Researcher: The site on this ABM domain-containing protein mixes hydrophobic side chains, exposed backbone and charged residues. How does a nanobody cover the greasy parts while satisfying the polar ones?

The target is: MSEVIVVATISPKPGEEQAVRDAVLKAIPQVHDEPGCGKYALHEATGDSTDLVMIERWESTEALATHGSAPALTELGKAIGGLLAGPLDVRTFTAVPAGQDDKGAI

The starting nanobody is: ELQLVESGGGLVQAGGSLTVSCAASGFTLRGYVTHWSRQAPGKERELVATIFSPRRLYYADTVKGRFTISRDNAKNTLYLQMNSLKPEDTAMYYCARNIYADDAFAYWGQGTQVTVSG

Modeller: Every structure and binding outcome here is computed, not measured. Numbering runs sequentially along each chain, without an antibody scheme. Initially, the binder's CDR3 lies across the target's helices and the stretch from P87 to V90. CDR2 meets the helix around target T61 and A65, and CDR1 reaches strand residues R91 and T92.

Researcher: Is combining I99N, A101S, D102S and A104T in CDR3 likely to hurt the interaction?

Modeller: Yes, predicted binding weakens, so the starting design remains the incumbent, the best so far. N99 and T104 gain hydrogen bonds to the backbone of target L64 and G77, respectively, but isoleucine's packing on L64 goes and S102 only grazes the target. The new bonds may not repay those losses, though no mutation is isolated.

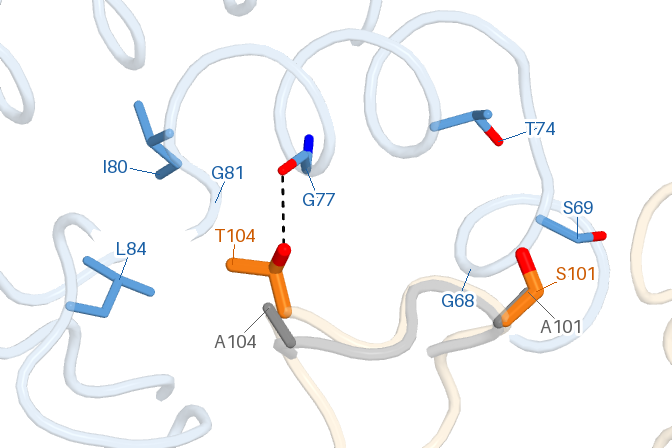
A104T and A101S near target G68, S69, G77 and G81, with old side chains gray, new ones orange and target residues blue. In every panel, a dashed line is a polar contact in that particular model; the text counts only contacts that most of the models share.

Researcher: How should I99F rank against the incumbent?

Modeller: About level in predicted binding, so it is not kept. Isoleucine rests against target L64, while phenylalanine also reaches V6, G68 and V90. There seems to be room for a ring, but the wider contact brings no clear gain.

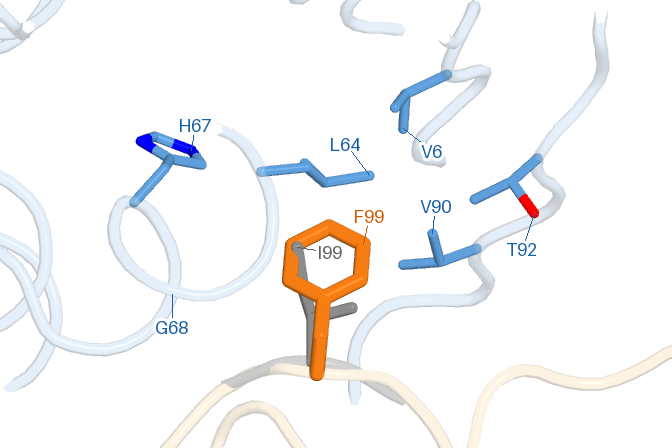
I99F among target V6, L64, G68 and V90.

Researcher: Is a design with G31A in CDR1 and I99P, A104E and F105Y in CDR3 tighter or looser?

Modeller: Far looser in the prediction, with no reliable placement on the target. Binder F105 originally sits among target L73, L76, I80, L84 and L88, where a hydroxyl could be costly to bury. Proline might also distort the loop, and glutamate may suit target G81 less than alanine does. These effects cannot be separated.

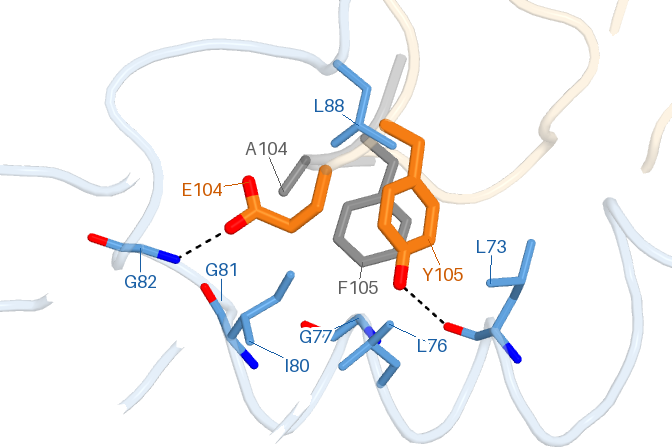
F105Y and A104E near target L73, L76, I80, G81 and L88.

Researcher: Would Y100E in CDR3 harm binding?

Modeller: Yes, it is predicted to do so severely. The tyrosine lies against target L73, L88 and V90, and with glutamate no dependable complex emerges. Replacing a ring with a charge among those hydrophobic residues probably sacrifices packing and adds a desolvation cost.

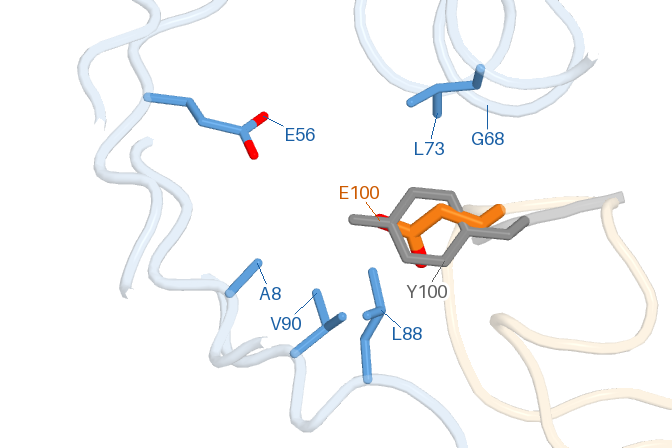
Y100E with target L73, L88 and V90.

Researcher: Where does the neighbouring mutation A101Y rank?

Modeller: Far below the incumbent in modelled binding. Binder A101 touches target S69 and forms a backbone-to-backbone hydrogen bond with G68. A large, rigid ring may disrupt that close approach, but the new arrangement is too uncertain to tell.

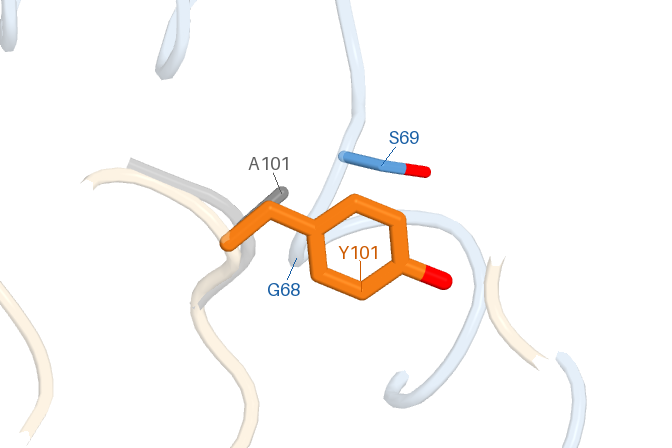
A101Y beside target G68 and S69.

Researcher: Does G31R in CDR1 tighten or loosen binding?

Modeller: It is predicted to loosen it. Glycine brushes target R91, whereas arginine finds no lasting partner. Repulsion from R91 or lost backbone freedom could contribute, though the contacts do not settle it.

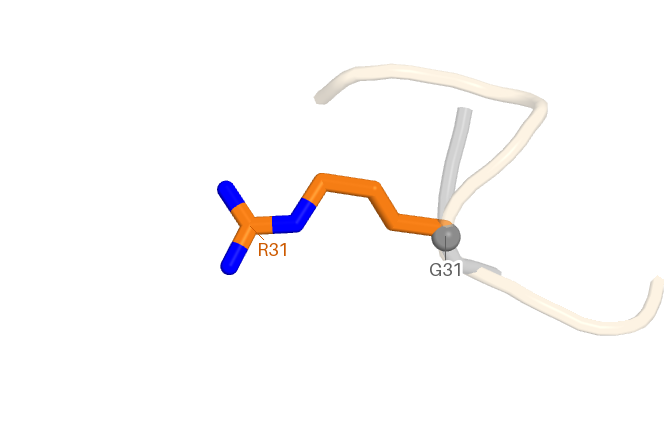
G31R, with no target residue close enough to be drawn.

Researcher: Is R56K in CDR2, with N98R, Y100E and Y107I in CDR3, likely to hurt?

Modeller: Yes, computed binding falls sharply, and the nanobody's position becomes uncertain. The original R56 hydrogen-bonds to target S2, N98 bonds to the backbone of L88, and Y107 covers P87. Y100E is very damaging alone, so this design says little about its companions.

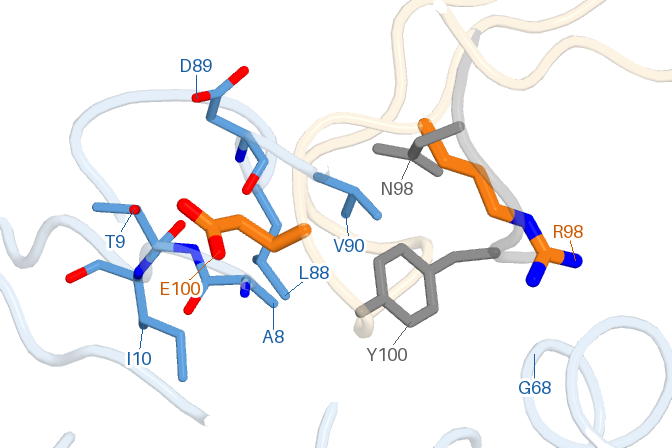
Y100E and N98R laid onto the earlier design's pose, near target L88, D89 and V90.

Researcher: How does a design spanning all three CDRs, with Y32D, Y58T, A101L and F105Y, compare?

Modeller: It is predicted to rank far below the incumbent, without a trustworthy binding geometry. It removes binder Y32, which hydrogen-bonds to target R91, and Y58, which lies over E62, A65 and T66. F105Y again appears in a poor design, which raises suspicion without isolating it.

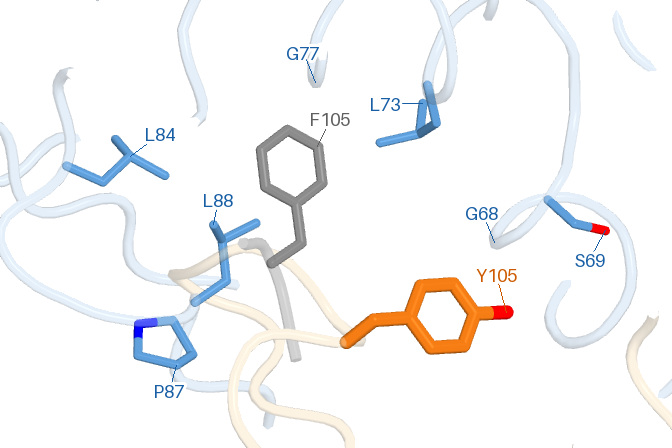
F105Y laid onto the earlier design's pose, near target L73, G77, L84 and L88.

Researcher: Is A101L alone a tighter or looser binder?

Modeller: Tighter, by prediction, and it becomes the incumbent. Leucine keeps the backbone bond to target G68 and the contact with S69, while binder R56 loses its bond to target S2. These contacts do not explain the gain. Leucine may offer more surface than alanine while fitting more easily than tyrosine.

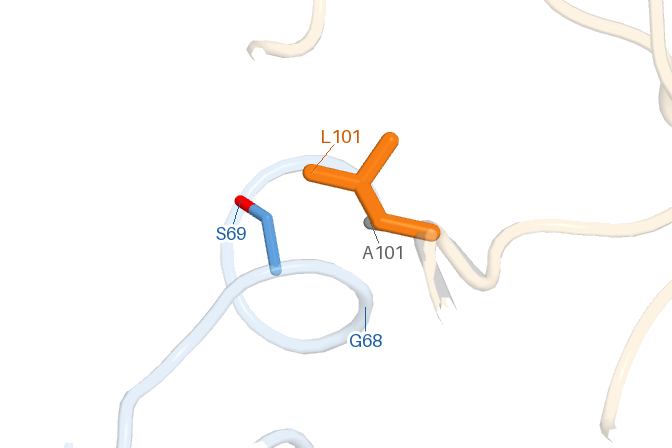
A101L beside target G68 and S69.

Researcher: With A101L carried forward, would N98V in CDR3 hurt?

Modeller: Yes, a large loss of binding is expected. Asparagine hydrogen-bonds to the backbone of target L88 and leans on V90. Valine's side chain cannot make that bond, which may be why no convincing complex forms.

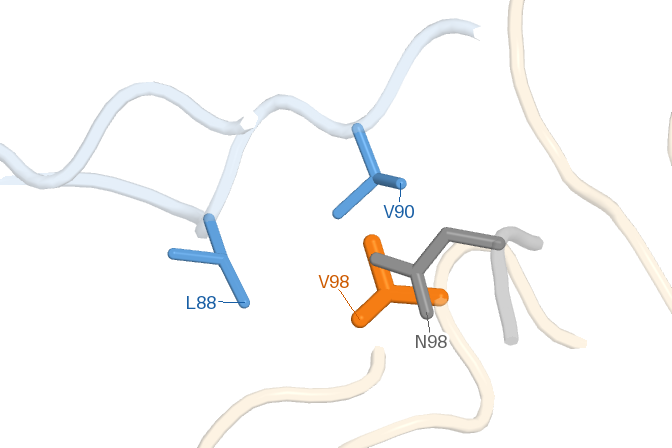
N98V near target L88 and V90.

Researcher: How should F52H and R56T in CDR2, plus I99T and A104L, be ranked?

Modeller: Far below the incumbent in predicted binding. Binder H52 gains a hydrogen bond to target T92 but gives up phenylalanine's packing on L64 and A65. The unmutated N98 and L101 also lose their bonds to the backbone of target L88 and G68, suggesting that the combination unseats CDR3.

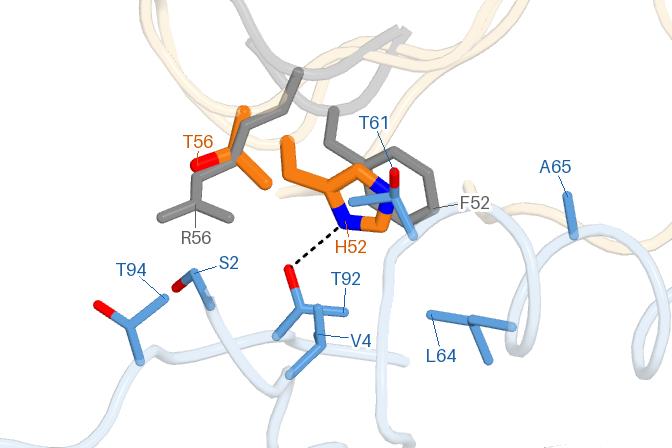
F52H and R56T near target T61, L64, A65 and T92.

Researcher: Is the I99V design tighter or looser?

Modeller: Looser, as modelled. In the incumbent, isoleucine touches target L64 and G68, while the shorter valine retains only L64. It probably underfills the space.

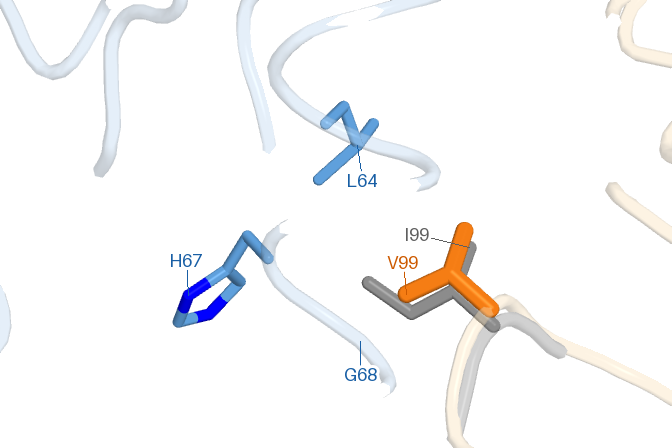
I99V with target L64, H67 and G68.

Researcher: Is I99E likely to weaken the interaction?

Modeller: Yes, the predicted loss is large. Isoleucine's packing on target L64 and G68 gives way to an unresolved interface. With phenylalanine tolerated and valine worse, this position seems to need both nonpolar character and enough bulk.

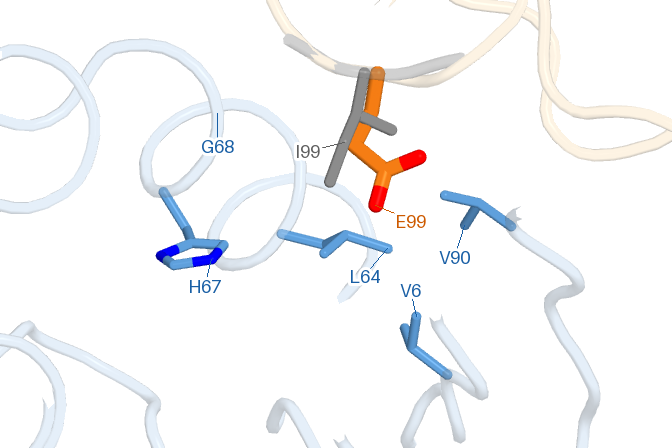
I99E among target V6, L64, G68 and V90.

Researcher: Where does R97L, at the base of CDR3, rank?

Modeller: Below the incumbent in computed binding. Arginine only skims target D89, and leucine makes no consistent contact. Binder R56 regains its bond to target S2, but that apparently does not compensate. Opposite charges attract without close packing, so R97 may matter more than its contact suggests.

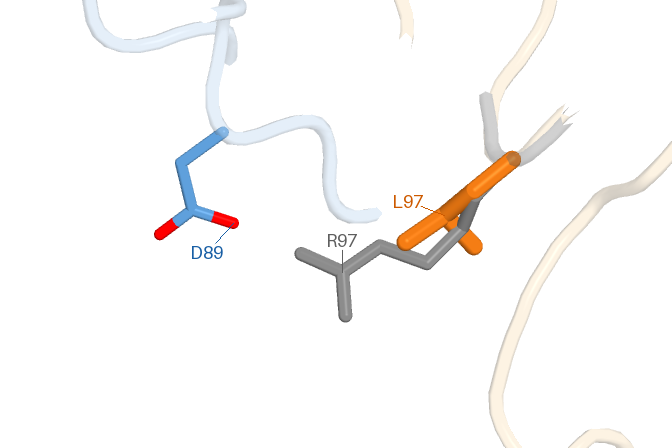
R97L near target D89.

Researcher: Does D102V in CDR3 make a tighter or looser binder?

Modeller: A tighter one in the prediction, so D102V joins A101L in the incumbent. Aspartate rests on target G77, while valine only lightly touches L73, T74 and G77. Binder Y100 also loses contact with target G68, and F105 with L73. Packing therefore does not explain the gain, but removing a charge beside this helix may lower the cost of shedding water.

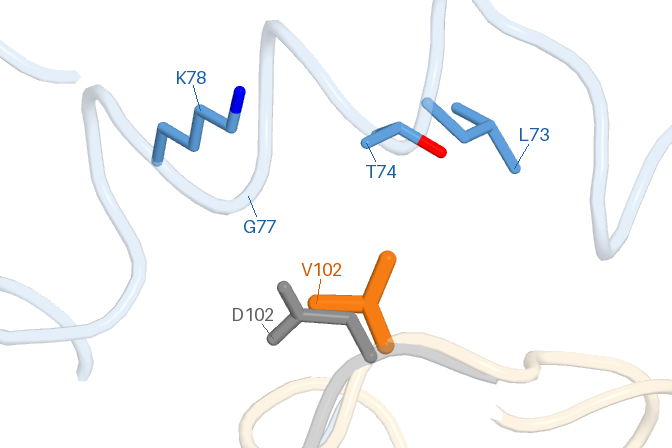
D102V alongside target L73, T74, G77 and K78.

Researcher: Would Y32R, R56L, I99F and A106S, spread across the CDRs, hurt binding?

Modeller: No, they are predicted to help, and all are kept. Where Y32 has only glancing contacts in the incumbent, R32 forms a salt bridge with target D89 and a hydrogen bond to the backbone of V90, despite lying against the like-charged R91. F99 extends beyond target L64 to V6, H67, G68 and V90. L56 still touches target T61, and S106 remains at the fringe of P87.

Elsewhere, binder L57 gains a backbone hydrogen bond with target T61, V102 settles against L73, and Y58 leaves T66. R32 is a plausible contributor, since I99F alone is level in the starting background, but the credit belongs to the combination.

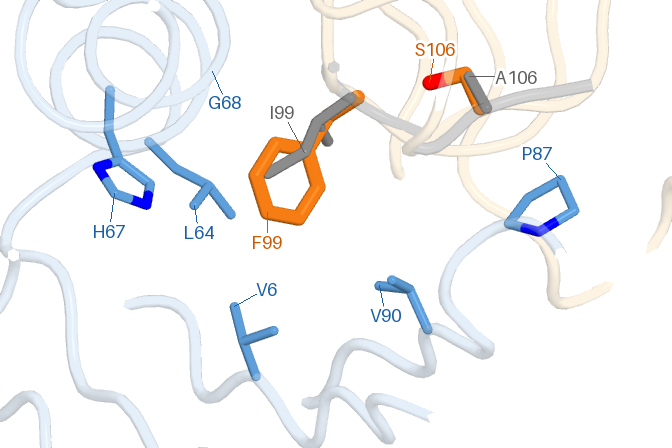
I99F and A106S with target V6, L64, H67, G68, P87 and V90.

Researcher: How does a design with G31R, the CDR2 mutations L57D and Y58G, and F105L rank?

Modeller: Far below the incumbent in predicted binding. Position 57 loses its bond with target T61, and removing the Y58 ring uncovers E62 and A65. L105 keeps its backbone bond and packing with target L88 but no longer reaches L76, G77, I80 or L84. R31 again lacks a stable partner. A new backbone bond between binder F52 and target T92 apparently cannot offset these losses, whose individual shares are unknown.

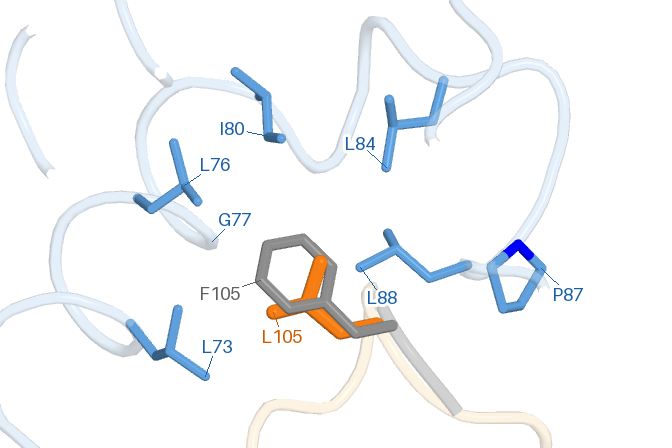
F105L among target L76, G77, I80, L84 and L88.

Researcher: Which design comes out best overall?

Modeller: The one carrying Y32R, R56L, I99F, A101L, D102V and A106S. It is predicted to bind far better than the start, with a confidently modelled interface.

Its sequence is: ELQLVESGGGLVQAGGSLTVSCAASGFTLRGRVTHWSRQAPGKERELVATIFSPRLLYYADTVKGRFTISRDNAKNTLYLQMNSLKPEDTAMYYCARNFYLVDAFSYWGQGTQVTVSG

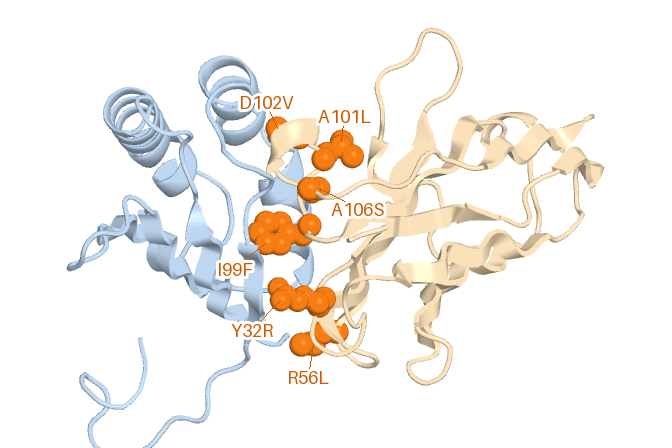
The final complex, with the target pale blue, the binder pale orange and side chains that differ from the start as orange spheres.

Researcher: What does this target want from a binder?

Modeller: The predictions favor a largely hydrophobic CDR3 held by hydrogen bonds to the target's backbone. Binder Y100 and F105 supply rings for the leucine-rich surface around target L88, although F105 is never changed alone. Position 99 suits isoleucine or phenylalanine against target L64, position 101 suits leucine, and position 102 does better with valine than aspartate. The bonds to preserve run from binder N98 and F105 to target L88, and from L101 to G68.

Around that core, the favored design places R32 and R97 in salt bridges with target D89, and the aromatic F52 and Y58 on the helix from T61 to A65. The predictions argue against glutamate at binder positions 99 or 100, valine at 98 or 99, tyrosine at 101, leucine at 97 and arginine at 31. They favor adding hydrophobic surface where it fits and leaves the polar anchors intact.